# Fitting a nanobody to an immunity protein 35 domain

The site posed a mixed chemical problem: nonpolar side chains to cover, acidic groups to accommodate, and glycine-containing loops that offered little but backbone. It belonged to an immunity protein 35 domain-containing protein from Gammaproteobacteria, and the sequence used may be just one domain.

Target: MNISQARDLVNQYLQVEEKKVNEFGCALPNYVNPNIKLVIDEKHTKTHDFGWVFYFNDKKFIETNNWEYALGGNAPIIVDKARTDLIHTGTAHPIEYYVNNYLKNGDPFKE

Starting nanobody: DVQLVESGGGLVQPGGSLRLSCAASESGIRYSLMAWYRQGPGEQRELVAVIYNNGSLNYADSVKGRFTISRDNAKNMVYLLMSNLRPEDTAVYYCNRFFSDPWGQGTQVTVSS

Backbone model:
Amino acid sequence: MNISQARDLVNQYLQVEEKKVNEFGCALPNYVNPNIKLVIDEKHTKTHDFGWVFYFNDKKFIETNNWEYALGGNAPIIVDKARTDLIHTGTAHPIEYYVNNYLKNGDPFKE
Amino acid sequence: DVQLVESGGGLVQPGGSLRLSCAASESGIRYSLMAWYRQGPGEQRELVAVIYNNGSLNYADSVKGRFTISRDNAKNMVYLLMSNLRPEDTAVYYCNRFFSDPWGQGTQVTVSS
Repeated sequence: MNISQARDLVNQYLQVEEKKVNEFGCALPNYVNPNIKLVIDEKHTKTHDFGWVFYFNDKKFIETNNWEYALGGNAPIIVDKARTDLIHTGTAHPIEYYVNNYLKNGDPFKE
Repeated sequence: DVQLVESGGGLVQPGGSLRLSCAASESGIRYSLMAWYRQGPGEQRELVAVIYNNGSLNYADSVKGRFTISRDNAKNMVYLLMSNLRPEDTAVYYCNRFFSDPWGQGTQVTVSS
């Protein structure tokens, strides 16, 4: 898998998550779509020997640096070029913690 | 994997009010899309209220007009103000970010005469 294929895989996932977060409560009276747009933060995407670590956030945050738009819990996504799936991480630790756990144990959350 | 701690539950009569609080073990919560969930006896956990990063609010039909979600980023707190409580609101209430963290222990709300 090359980086272009990895971006496509991540973007497909983000499109699904974007729809889910925007659709919560859509059956309620007076619902207004919050218009969250999930995009890859290309500036912070990192390349490793095994593949890539993709960051993402609300487009409004990436464009404005206004912390009112910043998402939380939007953990970075590992893509291993030898795999065909996404590997999710967490936000309680630096990214190196999750990458090292993945490389050692096949699971970002297993020390 | 951020630790979230729910508090403020208790026993209350029908028509009563409670304010639930959600505190994070660290400072990450103030940037979050935050949600409250509840799980009644023998039921699956259901989403109750969401506060979006732009400040927009959404509610499940069953609580609209009675519950208010809010956020205080300076205090790293999220709240659920519940009013006009009904017996069917009896549940363990959990806070979480929309992009998952481990579930906390929750806080029990019991509405009974």

All structures and outcomes here were computed, and none was confirmed by experiment. Numbering runs sequentially along each chain rather than following an antibody scheme. Every swap was made on the binder, and each variant was compared with the parent sequence, the best design up to that point.

At the start, the binder's CDR2 gathered around target F24, while its CDR1 reached target V21, W67, A70 and G72. CDR3 met the helix bearing target K20 and V21 and a patch around target F56. The binder's N-terminus lay by target T91 and A92.

## 1. N96M and F98Y

With N96M and F98Y, the binder was predicted to bind much more strongly than the parent sequence. N96 had made no stable contact, whereas M96 packed against target F24. Y98 kept the phenylalanine's contacts with target K20 and V21, added packing on E17 and F24, and hydrogen-bonded to E17 and the V21 backbone.

Elsewhere, binder N58 gained a bond to the target P29 backbone, and binder F99 left target L38. Covering F24 and supplying a hydroxyl near E17 could each have helped, but the swaps were not tested separately. Both were carried forward.

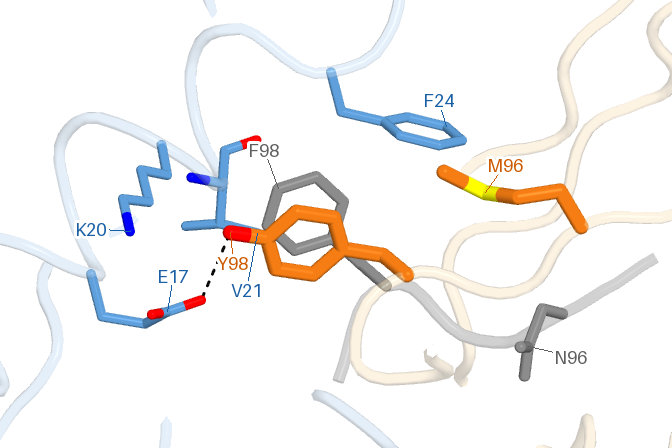
N96M and F98Y are shown near target E17, K20, V21 and F24, with old side chains gray, new ones orange and target residues blue. Throughout, dashed lines are the polar contacts of just the one model drawn; only those that persist from model to model count as bonds in the text.

## 2. M34T

M34T gave a binder expected to hold the target far more loosely. M34 had only grazed target F24, and the variant could not be placed reliably. So marginal a contact did not explain the loss. The parent sequence stayed.

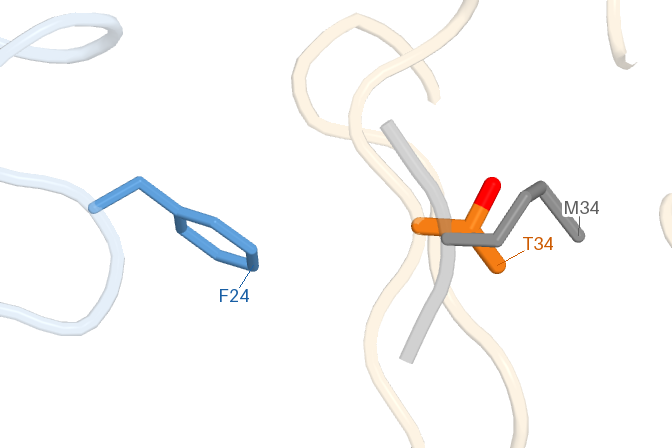
M34T is shown beside target F24.

## 3. L33R and N54K

Modeling suggested that L33R with N54K cost a great deal of affinity. L33 had packed on target F24, and N54 had just brushed target E68. No dependable pose emerged. A charge in place of leucine may have suited the aromatic surface poorly, and any attraction between lysine and E68 did not rescue the pair, which was dropped.

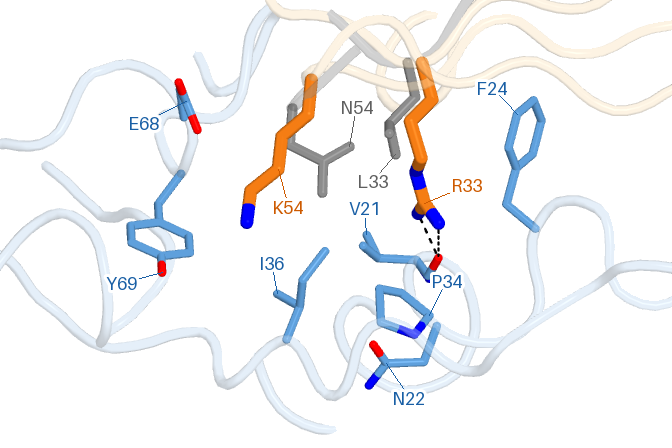
L33R and N54K are shown with target residues including F24, I36, E68 and Y69.

## 4. F99Y

The prediction for F99Y was poorer binding. F99 had packed against target E17, F56, L71, G73 and N74. Tyrosine kept the other contacts but lost F56 and L71, the two hydrophobic partners. Its hydroxyl probably fitted badly against those nonpolar side chains, and phenylalanine was retained.

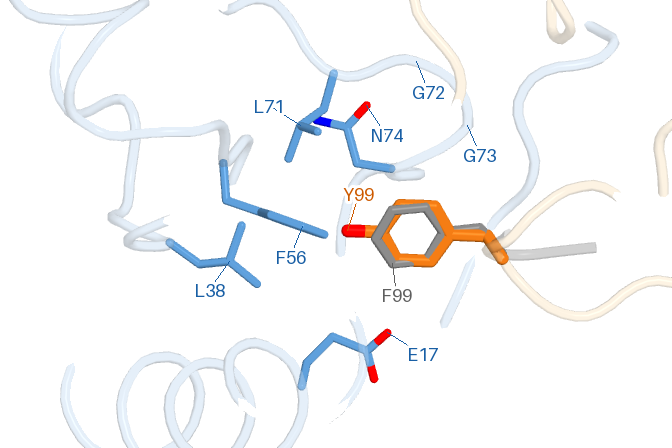
F99Y is shown among target E17, F56, L71, G73 and N74.

## 5. S32R

Adding S32R was expected to make binding much weaker. S32 had sat at the edge of contact with target G72 and G73, and the arginine variant had no trustworthy pose. A long, charged side chain may have lacked room against this stretch of backbone. Serine stayed.

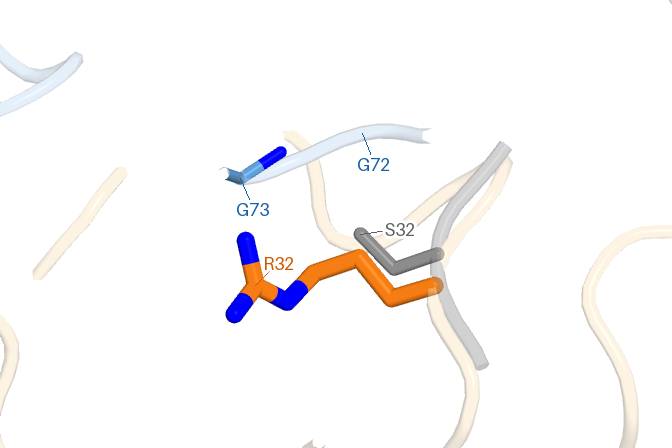
S32R is shown next to target G72 and G73.

## 6. L57T

With L57T, the computed binding was stronger than that of the parent sequence. Neither leucine nor threonine made a lasting contact with the target, so the interface offered no direct explanation. Threonine favors β-strands and might have steadied CDR2. The swap joined N96M and F98Y in the parent sequence.

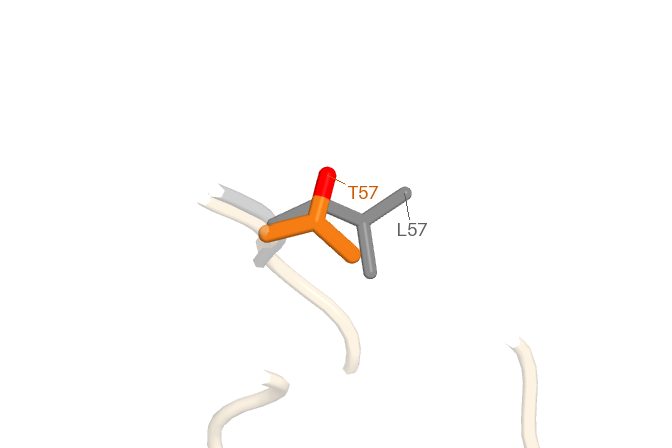
L57T is shown with no target residue close enough to draw.

## 7. R30Q, A35L and F99Y

R30Q, A35L and F99Y together produced a far looser binder in the prediction. R30 had skimmed target G72, A35 had packed on target F24, and F99 had met target E17, F56, G73 and N74. The variant's position was uncertain. F99Y had already been unfavorable alone, and leucine may have crowded F24, but the loss could not be apportioned. None was kept.

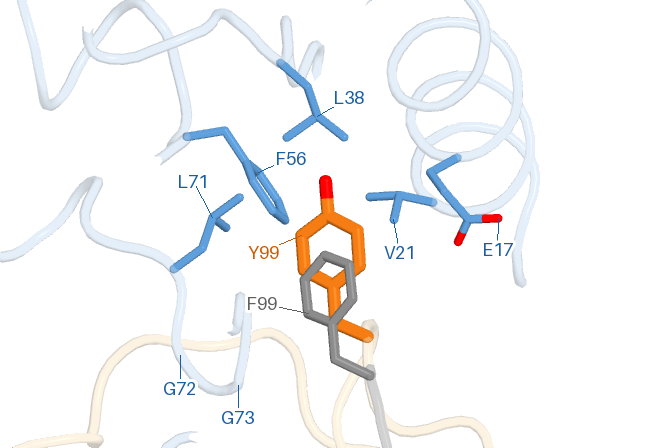
F99Y is shown with target residues including E17, F56, L71 and G73.

## 8. I29F and R97T

Upon I29F and R97T, the modeled affinity fell sharply. Binder position 29 made no consistent contact with either side chain. R97 had hydrogen-bonded to target T91, while the shorter threonine only grazed target F24.

Binder L33 gained packing on target V21, but binder D1 lost its bond to the T91 backbone, and both D1 and V2 came away from target A92. Arginine may have helped secure this edge of the interface, although I29F could also have contributed. Both swaps were discarded.

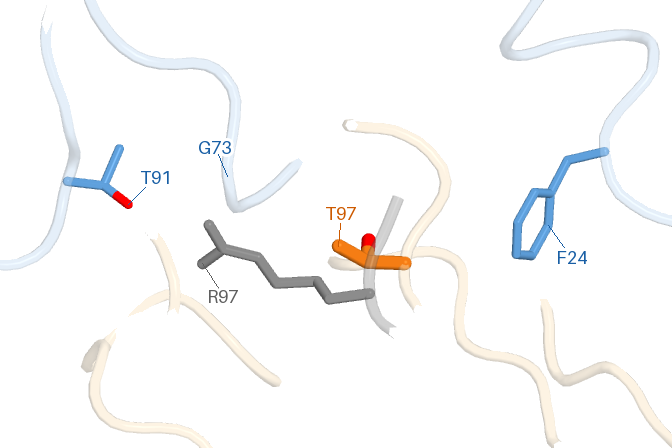
R97T is shown with target F24, G73 and T91.

## 9. N53E, Y59W and F99M

Evaluating N53E, Y59W and F99M pointed to much poorer predicted binding. N53 had bonded to the backbone of target Y69 and A70, Y59 had lightly touched target L28 and P29, and F99 had rested against the target F56 patch. No reliable complex was obtained. Glutamate cannot donate hydrogen bonds as asparagine does, and methionine lacks a flat ring, so either might have hurt. The parent sequence was unchanged.

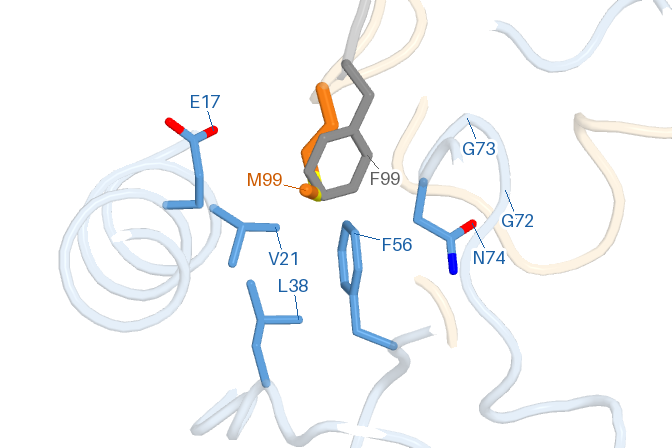
F99M is shown with target residues including E17, F56, G73 and N74.

## 10. V50P and R97S

Introducing V50P and R97S was expected to weaken binding greatly. Proline preserved valine's packing on target F24 and L28, but serine lost the arginine's bond to target T91 and found no replacement. Binder D1 again lost the T91 backbone, V2 left target A92, and N54 left target E68.

The resemblance to the R97T variant suggested a role for arginine, though proline could also have distorted its strand. Neither swap was adopted.

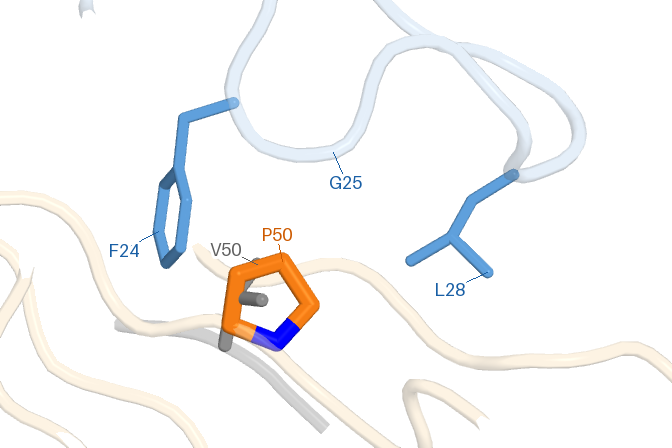
V50P is shown against target F24, G25 and L28.

## 11. S32K and V50E

The binder carrying S32K and V50E was predicted to bind far more weakly. S32 had lain just within reach of target G72 and G73, and V50 had packed on target F24 and L28. The variant's pose was doubtful. Lysine may have crowded the glycines, and glutamate would have put a charge against two hydrophobic side chains. Both were set aside.

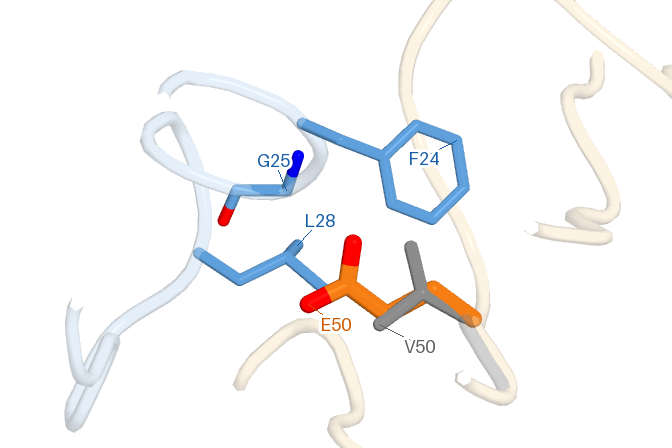
V50E is shown near target F24, G25 and L28, with the variant laid onto the parent sequence's pose.

## 12. Y52R and N53T

Y52R with N53T yielded a much looser binder by calculation. Y52 had bonded to the target F24 backbone and packed on F24 and P34, whereas arginine only brushed target F24, Y31 and V32. T53 bonded to the target E68 backbone in place of the Y69 and A70 backbone.

Binder N58 gained a bond to the target N30 backbone, but the new bonds apparently did not make up for the lost packing and original bonds. The pair was not kept.

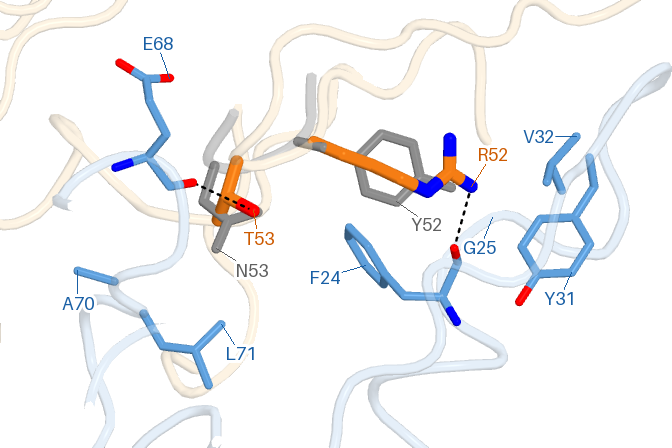
Y52R and N53T are shown with target residues including F24, Y31, V32, E68 and A70.

## 13. M34T

Modeling suggested that M34T, now on the parent sequence containing L57T, lost much affinity. Threonine grazed target F24 just as methionine had. Binder L33 gained target V21, but binder Y52 stopped packing on F24, and binder D1 lost its bond to the target T91 backbone and its packing on target Y98. The effect therefore seemed indirect, perhaps through altered support for the loops. Methionine stayed.

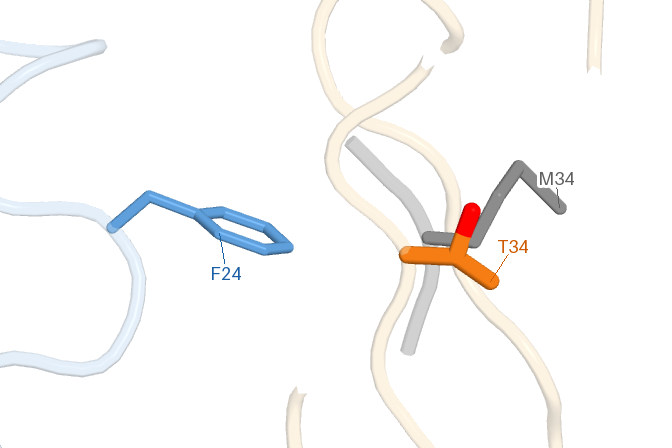
M34T is shown near target F24.

## 14. R30N and Y98R

The prediction for R30N and Y98R was far poorer binding. R30 had made only glancing contact with target G72, while binder Y98 had engaged target E17, K20, V21 and F24. The variant could not be positioned with confidence. Arginine could in principle pair with E17, but it would replace the ring's packing with a charge close to K20, a plausible source of the loss. Neither swap was retained.

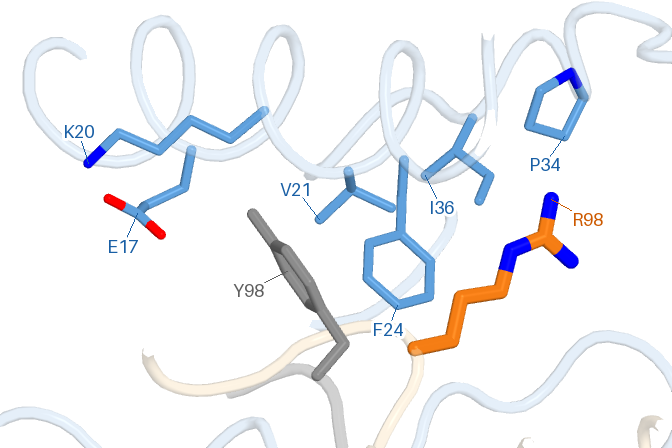
Y98R is shown with target residues including E17, K20, V21 and F24.

## 15. V50L

Adding V50L was expected to make binding much weaker. Valine had packed on target F24 and L28, but leucine kept only F24. Binder Y52 also lost its F24 packing and D1 its bond to the target T91 backbone, while N53 gained a bond to the target E68 backbone. Both side chains are hydrophobic, so shape probably mattered, with the longer leucine disturbing its neighbors. Valine remained.

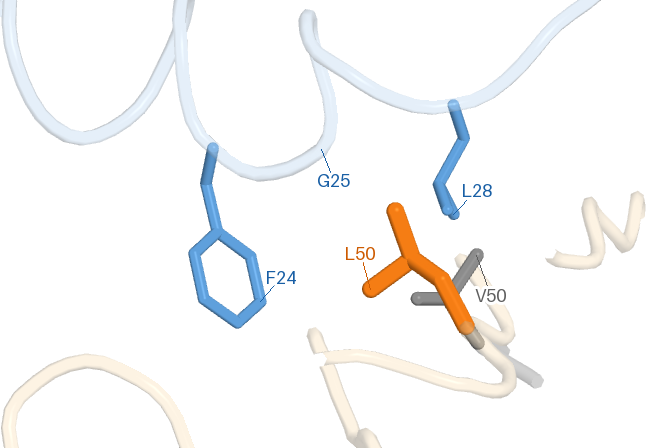
V50L is shown against target F24, G25 and L28.

## 16. Y31E, S32D and Y98E

With Y31E, S32D and Y98E, the binder was computed to bind far more weakly. Binder Y31 had packed on target W67 and A70 and made a backbone-to-backbone bond with G72, which S32 lightly touched. Binder Y98 had bonded to target E17 and packed beside it. No convincing pose was found. The swaps removed two aromatic rings and added acids to a site already bearing E17 and E68, so lost packing and repulsion were both plausible. All were dropped.

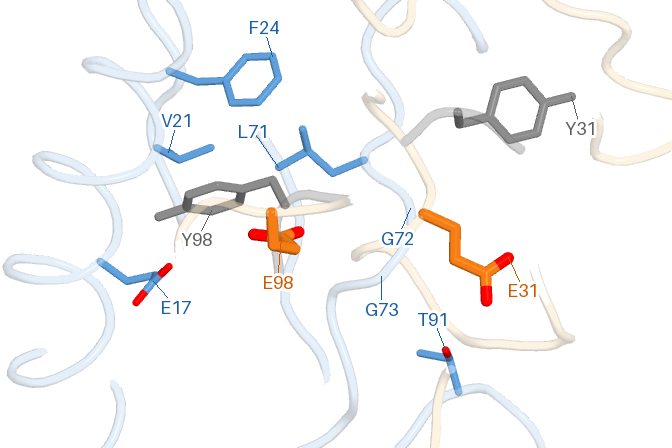
Y31E and Y98E are shown near target E17, V21, F24 and G72, with the variant laid onto the parent sequence's pose.

## 17. Y31F, M34T and N54G

Y31F, M34T and N54G together gave a binder predicted to be tighter than the parent sequence. F31 gave up the tyrosine's contacts with target W67, A70 and G72, while binder R30 took up packing on W67. Binder position 34 still only skimmed target F24. G54 traded side-chain packing on target E68 for a backbone-to-backbone hydrogen bond with it.

Binder L33 also gained target I36, and binder N53 gained a bond to target D58 while losing the A70 backbone. Glycine's flexibility may have let CDR2 settle differently, but no swap could be credited individually. M34T had been strongly unfavorable alone, so it may have been tolerated or useful only in this company. All three were carried forward.

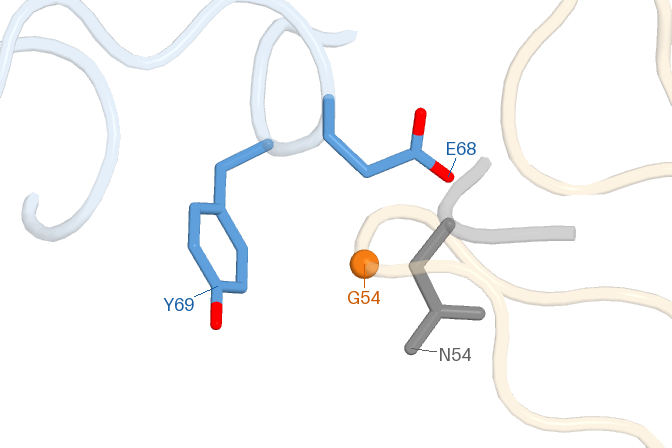
N54G is shown beside target E68 and Y69.

## The final design

The best design overall was variant 17, carrying Y31F, M34T, N54G, L57T, N96M and F98Y. It was predicted to bind far better than the starting nanobody, with a confidently modeled interface.

Final sequence: DVQLVESGGGLVQPGGSLRLSCAASESGIRFSLTAWYRQGPGEQRELVAVIYNGGSTNYADSVKGRFTISRDNAKNMVYLLMSNLRPEDTAVYYCMRYFSDPWGQGTQVTVSS

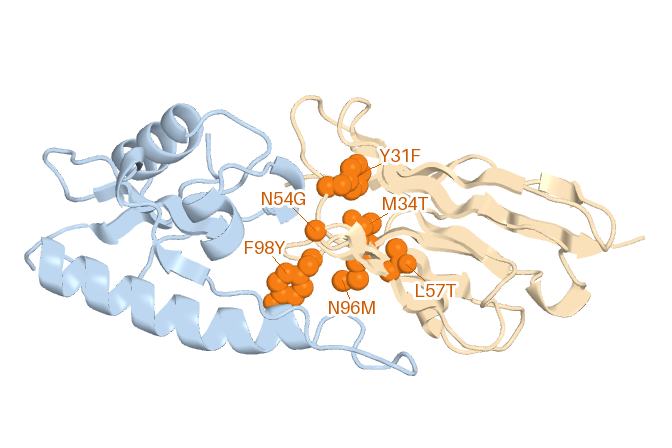
The final complex is shown with the target pale blue, the binder pale orange and side chains that differ from the start as orange spheres.

## What this target wants from a binder

The predictions favored close, uncharged packing around target F24, supplied in the final design by binder L33, A35, V50, Y52 and Y98. Binder position 50 suited a compact valine that also reached target L28. The adjacent CDR3 aromatics had different needs: tyrosine at 98 could hydrogen-bond to target E17, while phenylalanine at 99 suited the nonpolar F56 and L71.

Polar contacts completed the modeled interface. Binder N53 bonded to target D58 and the Y69 backbone, and target E68 was engaged by the backbones of binder G54 and G55 and by framework R71 and N73. Binder R30 covered target W67, and D1 and V2 held the edge at target T91 and A92. Keeping arginine at binder position 97 appeared favorable, although it was never swapped alone.

The predictions disfavored leucine at binder position 50, tyrosine at 99, a long basic side chain at 32 and M34T on its own. On the less direct evidence of combined swaps, they also argued against charges at binder positions 33, 50, 52 and 98, where nonpolar or aromatic side chains covered target F24.